# Tuning an antibody Fv against a PTS EIIB domain

The surface this antibody covers combines a strand with an accessible backbone edge, a hydrophobic patch between that strand and a helix, and a rim of polar and charged residues. It belongs to a PTS EIIB type-3 domain-containing protein from Bacillota.

Target sequence: MKILILCATGTSSNIVVESVKKAVGDLNIKIAAKGIEEIEDNVESCDLILLGPQIKYKLETVQKVVEDKNIPVGIIDSMDYGLCRGEEILNKAIQLISLFKGE

Starting design: VH: EVQLVQSGAEVKKPGESLKISCKGSGYSFTVAYIGWVRQMPGKGLEWMGDILTGKGITTYSEKFKVQVTISADKSISTAYLQWSSLKASDTAMYYCARALPDVFKPGLRYYDYWGQGTLVTVSS VL: DIVMTQTPLSLSVTPGQPASISCRSSQSLVDSDGDNWLHWYLQKPGQSPQLLIYKASNRDSGVPDRFSGSGSGTDFTLKISRVEAEDVGVYYCSQGLQDPITFGQGTKVEIK

Folding the sequences together gives this model.
Amino acid sequence: MKILILCATGTSSNIVVESVKKAVGDLNIKIAAKGIEEIEDNVESCDLILLGPQIKYKLETVQKVVEDKNIPVGIIDSMDYGLCRGEEILNKAIQLISLFKGE
Amino acid sequence: EVQLVQSGAEVKKPGESLKISCKGSGYSFTVAYIGWVRQMPGKGLEWMGDILTGKGITTYSEKFKVQVTISADKSISTAYLQWSSLKASDTAMYYCARALPDVFKPGLRYYDYWGQGTLVTVSS
Amino acid sequence: DIVMTQTPLSLSVTPGQPASISCRSSQSLVDSDGDNWLHWYLQKPGQSPQLLIYKASNRDSGVPDRFSGSGSGTDFTLKISRVEAEDVGVYYCSQGLQDPITFGQGTKVEIK
Repeated sequence: MKILILCATGTSSNIVVESVKKAVGDLNIKIAAKGIEEIEDNVESCDLILLGPQIKYKLETVQKVVEDKNIPVGIIDSMDYGLCRGEEILNKAIQLISLFKGE
Repeated sequence: EVQLVQSGAEVKKPGESLKISCKGSGYSFTVAYIGWVRQMPGKGLEWMGDILTGKGITTYSEKFKVQVTISADKSISTAYLQWSSLKASDTAMYYCARALPDVFKPGLRYYDYWGQGTLVTVSS
Repeated sequence: DIVMTQTPLSLSVTPGQPASISCRSSQSLVDSDGDNWLHWYLQKPGQSPQLLIYKASNRDSGVPDRFSGSGSGTDFTLKISRVEAEDVGVYYCSQGLQDPITFGQGTKVEIK
């Protein structure tokens, strides 16, 4: 399972990304964090794309880029992001992959 | 290019069954909703329900939930609208439409691509 | 169910003149992030509906910039700055916030 997190800035996304990686623990889940401009180089084998709330206006752009790649796209809840709720973000991500991909 | 292609017009008698189809192409079928919208002759648009095609989760308008069945076959990227027993009042145009959700807000949607419509005529 | 009310129900416009359509909802259409889940569709004569505006103010790809959406909460407006012959049809507002998805009655726009 691979989750790609897209963020506007490195500093804020590092803090939230680290909280998500901590929540992963020993699970077989890969967390990658990239800028939006790196999306096409990082979608291979990706199961879910998450946007930081600061770039929520890019949702439709990202959906268009991956329209034919069977990758669900969503925006991290602004409260969970701001409070670095890595476990909440991860648990929702796992549930949503199952819901949208039918696995 | 995203396309939704619906099955052809139907002329049926009351009491007959019917299954109409909507085939999606040019996008990943399983990460989207397919919704069904009825338009009675000379009337506006009525949402009948939709299906999240990945897991096959259906949601119905209360008005339609015992009248029709919504389903999908993701192996052929096709959604269906089905009646077990048609009535004359089912005479209408039926549209399918796609929604790409924000997956963190799966109930929130708008329909960005629409099929060409299937005219169903039910008369004795 | 959220009731969507459009005014006017019919509009006859001289080519090149502006047009404005109002849509009111019986409940707020604002989500938890402050986005308004109000959408505008156009059904041209003999055609299926097509998306014009999503989430109150965002034009869909390929929609001319003479179309603009505004409003929030329960009050929304679609404006056409200069009506053209190709703009003829029935305009529907719709809410996408909660089930069942609901539409306004439609506003028929004609050229006089």

All structures and binding outcomes here are computed, not measured. Numbering runs sequentially along each chain and follows no antibody scheme. Binder residues are marked VH or VL, and unmarked residues are the target's. Each mutant is built on and compared with the working design, the best so far.

## VH V31A and Y110Q

Problem: What happens when VH V31A in CDR-H1 is paired with VH Y110Q in CDR-H3?

Solution: The mutant ranks far lower than the start. VH Val31 originally rests against Asn70 and Pro72, and VH Tyr110 hydrogen-bonds to Glu60. Shorter side chains may fail to reach these partners, but the mutant cannot be placed reliably, and neither substitution can be singled out.

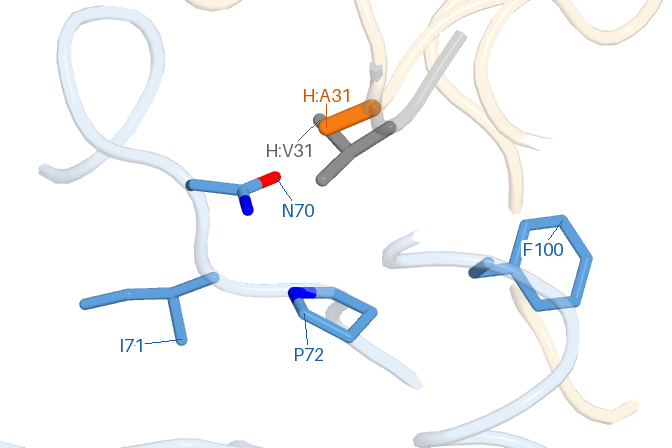
VH V31A, with the old side chain gray, the new one orange, and target Asn70, Ile71, Pro72 and Phe100 blue. Dashes in these pictures mark polar contacts in a single prediction; the description keeps to bonds found in a majority of the models.

## VH V103P

Problem: How does CDR-H3 respond to VH V103P?

Solution: Proline is predicted to be strongly deleterious. VH Val103 touches Pro72, Val73, Leu96 and Phe100, and its backbone hydrogen-bonds to that of Val73. Proline lacks an amide hydrogen and restricts the backbone, so it plausibly disrupts this pairing, though no dependable model of the complex emerges.

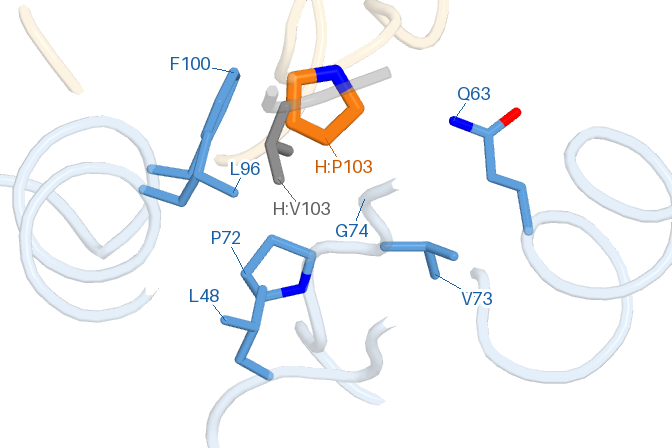
VH V103P beside target Pro72, Val73, Leu96 and Phe100.

## VL D35L and Y54H

Problem: What follows from VL D35L in CDR-L1 together with VL Y54H in CDR-L2?

Solution: The pair is predicted to be about neutral, and the working design stays. VL Asp35 forms a salt bridge with Lys56, whereas leucine finds no lasting partner. VL His54 lies against Glu60 as the tyrosine does. The salt bridge therefore seems dispensable in this setting.

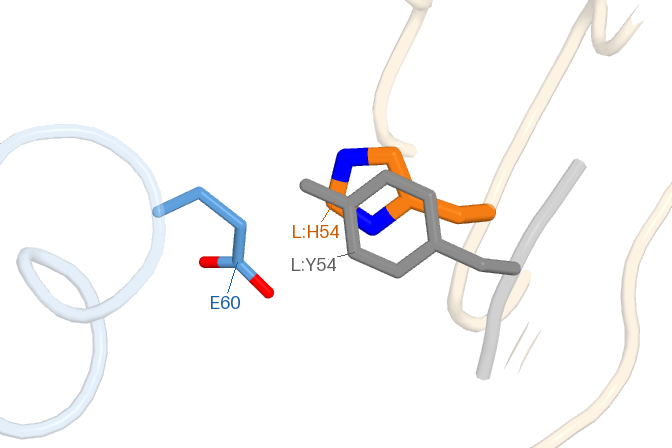
VL Y54H next to target Glu60.

## VH F104L

Problem: What does VH F104L, which trades a ring for a branched chain, do in CDR-H3?

Solution: This mutant ranks higher and becomes the working design. VH Phe104 meets Leu50, Ile75, Ile76, Lys92 and Leu96. Leucine keeps Ile75, Lys92 and Leu96 and adds Gly74, while VH Tyr27 eases away from Glu67. Leucine may settle more easily between strand and helix, but the contacts alone do not explain the gain.

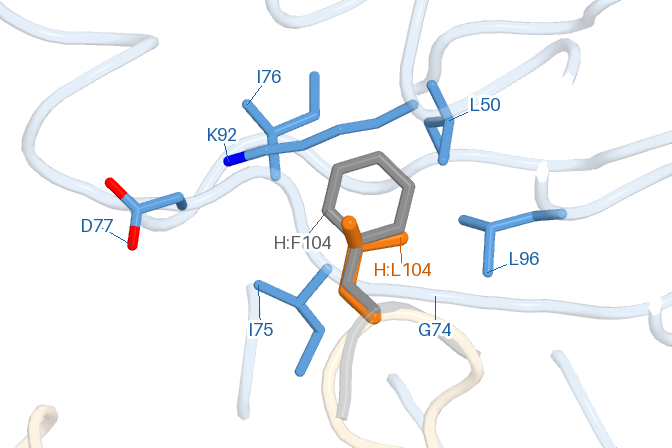
VH F104L among target Leu50, Gly74, Ile75, Ile76, Lys92 and Leu96.

## VH V31S

Problem: How does a small polar side chain fare in CDR-H1, with VH V31S?

Solution: It ranks far lower. Serine replaces valine's packing against Asn70 and Pro72 with a hydrogen bond to Asn70, and nearby VH Ser28 loses hydrogen bonds to the backbone of Glu67 and Asn70. The new bond apparently cannot make up for a looser fit along this target loop.

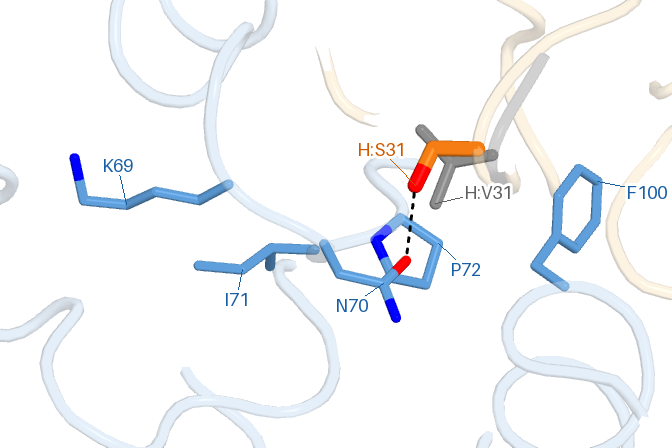
VH V31S facing target Asn70, Ile71 and Pro72.

## VH L100I and V103I

Problem: What is the effect of two conservative CDR-H3 substitutions, VH L100I and V103I?

Solution: Together they are predicted to be deleterious. VH Ile100 still touches Gln63 but lacks leucine's backbone hydrogen bond to it. VH Ile103 keeps valine's contacts and also reaches Leu48 and Ile97, yet VH Leu104 comes off Ile75 and Leu96. Extra packing at one position may cost its neighbour, although either substitution could be responsible.

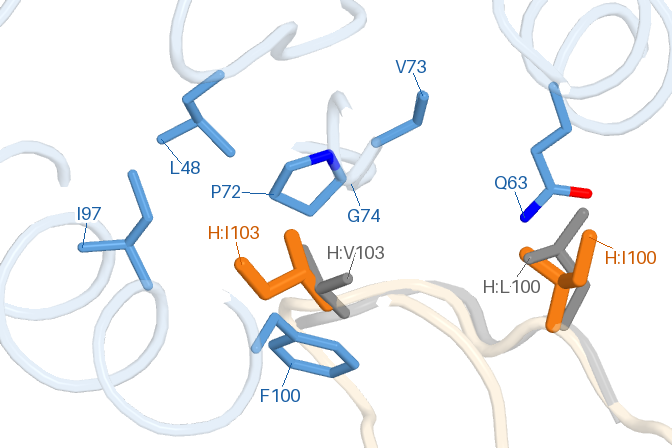
VH L100I and V103I with target Leu48, Gln63, Val73 and Ile97.

## VH V103F and L104G

Problem: What if VH V103F and L104G shift bulk one position along CDR-H3?

Solution: The result ranks far lower, and its binding geometry is uncertain. Phenylalanine may crowd the place where valine pairs with Val73, while glycine removes the side chain that meets Gly74, Ile75, Lys92 and Leu96. These effects cannot be separated here.

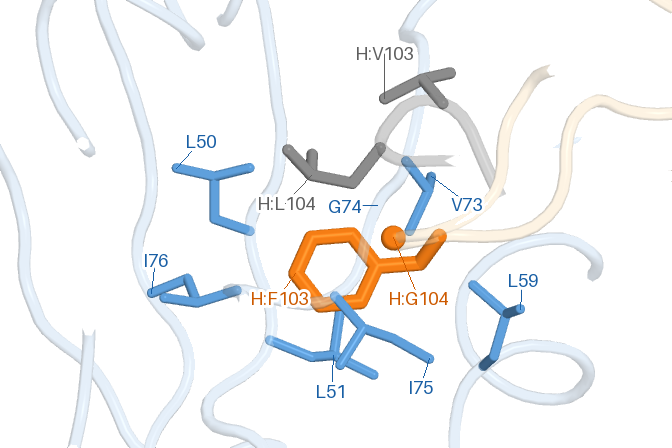
VH V103F and L104G, laid onto the earlier design's pose, near target Leu50, Val73, Gly74 and Ile75.

## VH D102I

Problem: VH D102I puts a hydrophobic residue in place of a CDR-H3 charge. How does it rank?

Solution: Far lower, with no trustworthy placement on the target. VH Asp102 sits against Leu59, Gly74 and Ile75, a setting that looks suited to isoleucine. However, it also hydrogen-bonds to the backbone of Ile75. A hydrocarbon side chain cannot do that, which probably explains the drop.

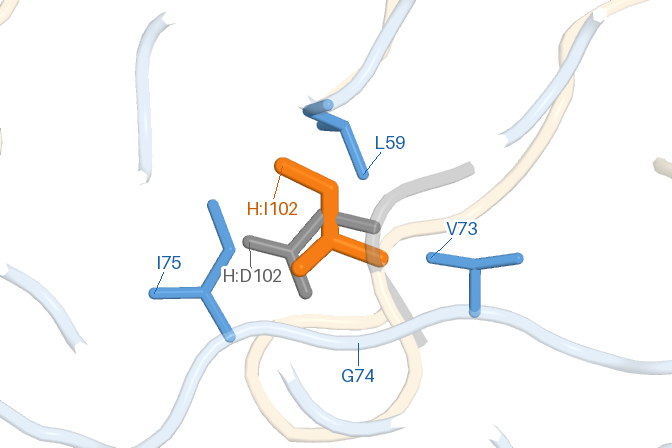
VH D102I near target Leu59, Val73, Gly74 and Ile75.

## VH Y27F and T30N

Problem: What do VH Y27F and T30N do to CDR-H1?

Solution: The pair is predicted to be beneficial, and both join VH Leu104 in the working design. VH Phe27 settles against Glu67, which tyrosine only grazes. VH Asn30 gives up threonine's hydrogen bond to Asn70 and merely brushes Asn70 and Phe100. Meanwhile VH Val31 gains Phe100 and VH Leu52 loses Leu99. The loop may sit better overall, but neither substitution earns the credit alone.

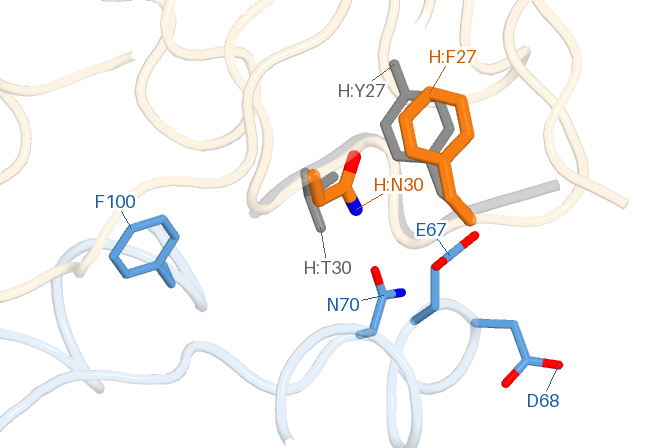
VH Y27F and T30N with target Glu67, Asp68, Asn70 and Phe100.

## VH L104A

Problem: How does trimming CDR-H3 with VH L104A turn out?

Solution: The mutant ranks lower. Alanine only skims Gly74, Ile75 and Leu96 and no longer reaches Lys92, and VH Val103 also loses Leu96. A methyl group seems too small to cover this hydrophobic patch.

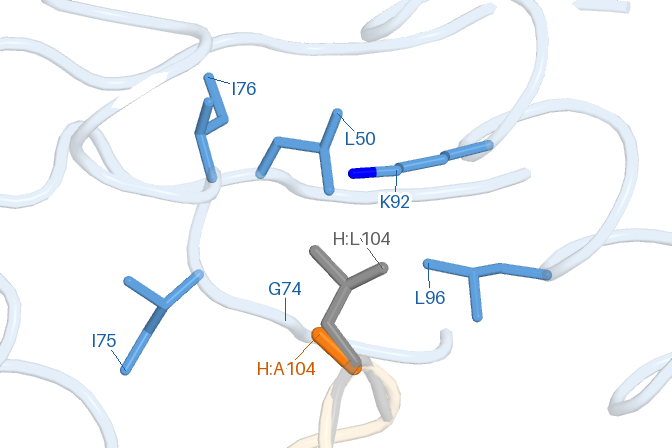
VH L104A opposite target Gly74, Ile75, Lys92 and Leu96.

## VH S28Y and V31Y

Problem: What comes of adding aromatic rings to CDR-H1 through VH S28Y and V31Y?

Solution: The combination is predicted to be strongly deleterious and yields no reliable complex. VH Ser28 hydrogen-bonds to the target backbone around Glu67 to Asn70, and VH Val31 fits against Asn70, Pro72 and Phe100. Tyrosines may be too bulky for so close an approach.

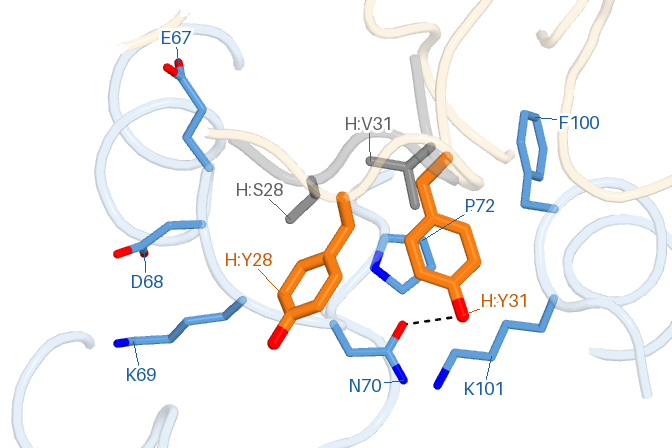
VH S28Y and V31Y by target Glu67, Lys69, Asn70, Pro72 and Phe100.

## VH V31Y

Problem: How does VH V31Y behave on its own?

Solution: It too ranks far lower. Tyrosine keeps valine's partners, adds Ile71 and hydrogen-bonds to the backbone of Asn70, while VH Leu104 loses Lys92. These contacts do not readily explain so large a fall. Taken with the serine result, it suggests that the site prefers a compact nonpolar residue.

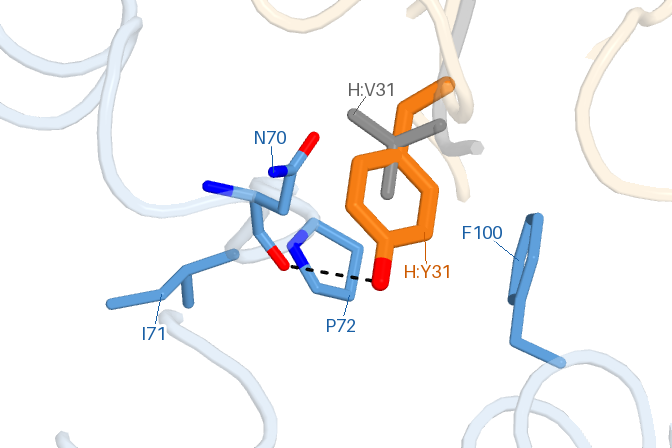
VH V31Y against target Asn70, Ile71, Pro72 and Phe100.

## VH G54D

Problem: What happens when VH G54D adds a charge to CDR-H2?

Solution: The design ranks far lower. Glycine lies at the fringe of Leu99, and aspartate makes only glancing contact with Leu99, Phe100 and Lys101. Elsewhere, VH Ser28 and VH Asn30 gain hydrogen bonds, while VL Asp33 loses its bond to Lys56 and VL Tyr54 leaves Glu60. The contacts give no clear cause; the loop may need glycine's backbone freedom.

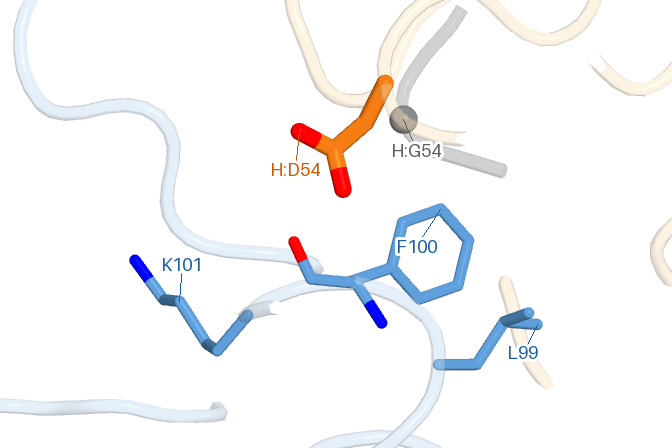
VH G54D near target Leu99, Phe100 and Lys101.

## VH F27W and VL D35E

Problem: VH F27W and VL D35E enlarge side chains in CDR-H1 and CDR-L1 while keeping their character. What results?

Solution: The predicted effect is strongly deleterious. VH Trp27 still meets Glu67, but VL Glu35 does not keep the Lys56 salt bridge. VH Ser28 shifts a hydrogen bond from Glu67 to Asp68, VH Val31 loses Phe100, VH Tyr110 loses Glu60, and VH Arg98 approaches the like-charged Lys64. Since losing that salt bridge is tolerated in the VL D35L mutant, tryptophan is the likelier cause, though it is not tested alone.

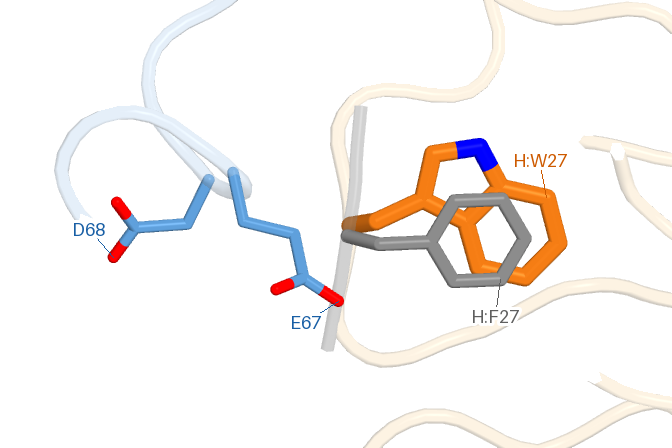
VH F27W beside target Glu67 and Asp68.

## VH L104W

Problem: How does the largest side chain fare in CDR-H3, with VH L104W?

Solution: The mutant ranks far higher and becomes the working design. Tryptophan gives up Gly74, keeps Ile75, Lys92 and Leu96, and extends to Leu50, Ile76, Asp77, Ile89 and Ala93, with a backbone hydrogen bond to Lys92. Its broad ring probably fills the space between strand and helix. VH Phe29 and VH Asn30 also gain backbone hydrogen bonds to Asn70, although VH Val103 loses Leu96 and VH Tyr110 loses Glu60.

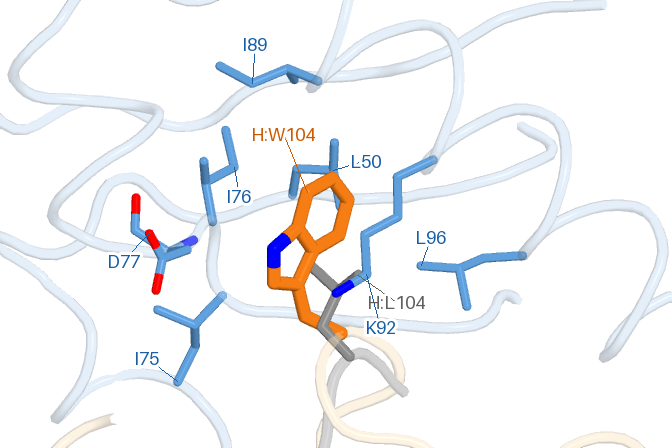
VH L104W among target Leu50, Ile75, Ile76, Asp77, Ile89, Lys92 and Leu96.

## VH W104F

Problem: What does restoring the starting residue with VH W104F do?

Solution: The reversion ranks far lower. Phenylalanine retains Leu50, Ile75, Ile76, Lys92 and Leu96 but misses Asp77, Ile89, Ala93 and the hydrogen bond to Lys92. VH Lys55 and VH Pro106 also lose contacts with the helix. An aromatic ring alone seems insufficient without tryptophan's reach and shape.

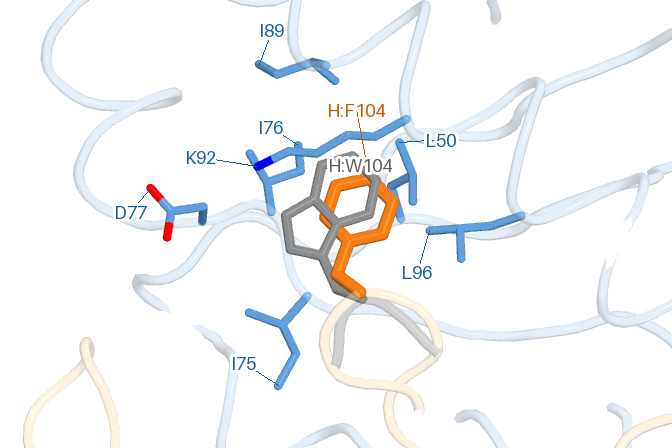
VH W104F with target Leu50, Ile75, Asp77, Ile89, Lys92 and Leu96.

## VH W104R

Problem: How does VH W104R, a long cationic replacement, compare?

Solution: Arginine is predicted to be strongly deleterious, leaving no well-defined complex. Although Asp77 offers an opposite charge, most of tryptophan's partners are nonpolar and Lys92 is positive. Burying a guanidinium group there is likely to be costly.

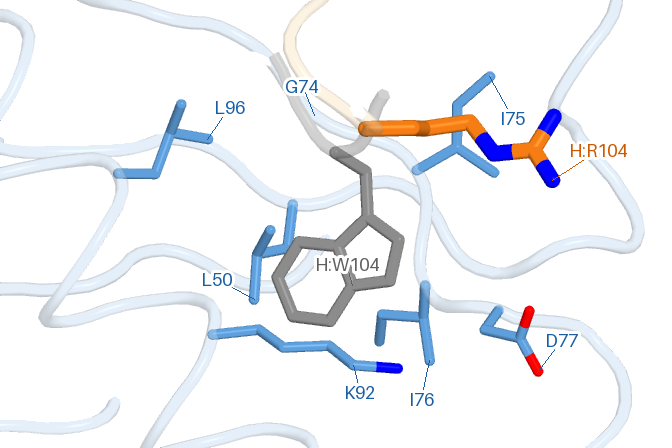
VH W104R near target Leu50, Ile75, Asp77, Lys92 and Leu96.

## The final design

The best design carries VH Y27F, T30N and F104W, the last reached by way of leucine. It ranks far higher than the start, and its interface is predicted with confidence.

Final sequence: VH: EVQLVQSGAEVKKPGESLKISCKGSGFSFNVAYIGWVRQMPGKGLEWMGDILTGKGITTYSEKFKVQVTISADKSISTAYLQWSSLKASDTAMYYCARALPDVWKPGLRYYDYWGQGTLVTVSS VL: DIVMTQTPLSLSVTPGQPASISCRSSQSLVDSDGDNWLHWYLQKPGQSPQLLIYKASNRDSGVPDRFSGSGSGTDFTLKISRVEAEDVGVYYCSQGLQDPITFGQGTKVEIK

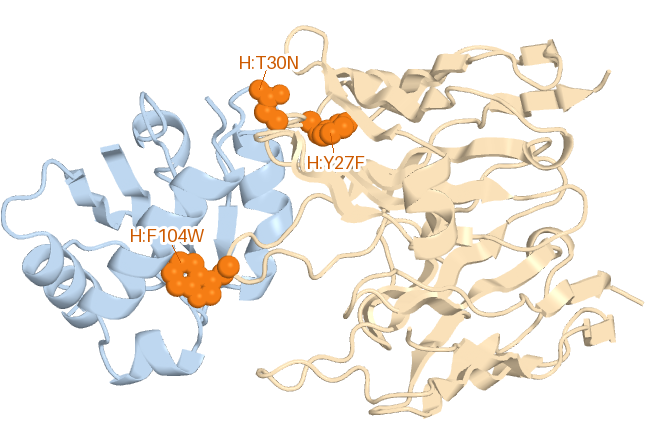
The final complex, with the target pale blue, the binder pale orange, and the side chains of VH Y27F, T30N and F104W as orange spheres.

## What this target wants from a binder

The predictions favor an interface carried by VH, with CDR-H3 lying along the target strand. VH Asp102 hydrogen-bonds to the backbone of Ile75, VH Val103 pairs with Val73, and the backbone of VH Leu100 and VH Pro101 engages Gln63. At VH position 104 they favor tryptophan, spanning from Leu50 and Ile75 to the helix at Ile89 to Leu96. Shape seems to matter as well as size, since leucine outranks both phenylalanine and alanine.

In CDR-H1, they favor a small hydrogen-bonding VH Ser28 and a compact nonpolar VH Val31 against the loop around Asn70, with VH Phe27 and VH Asn30 supported only as a pair. In CDR-H2, glycine is preferred to aspartate at VH position 54, while VH Leu52 and VH Lys55 cover the helix end around Leu99. VL makes little contact in the final model.

The predictions disfavor proline at VH 103, a hydrophobic replacement for VH Asp102, a tiny or positively charged residue at VH 104, and a polar or bulky one at VH 31. Added contacts do not by themselves raise the ranking, so each substitution is best judged together with its effects on the rest of the interface.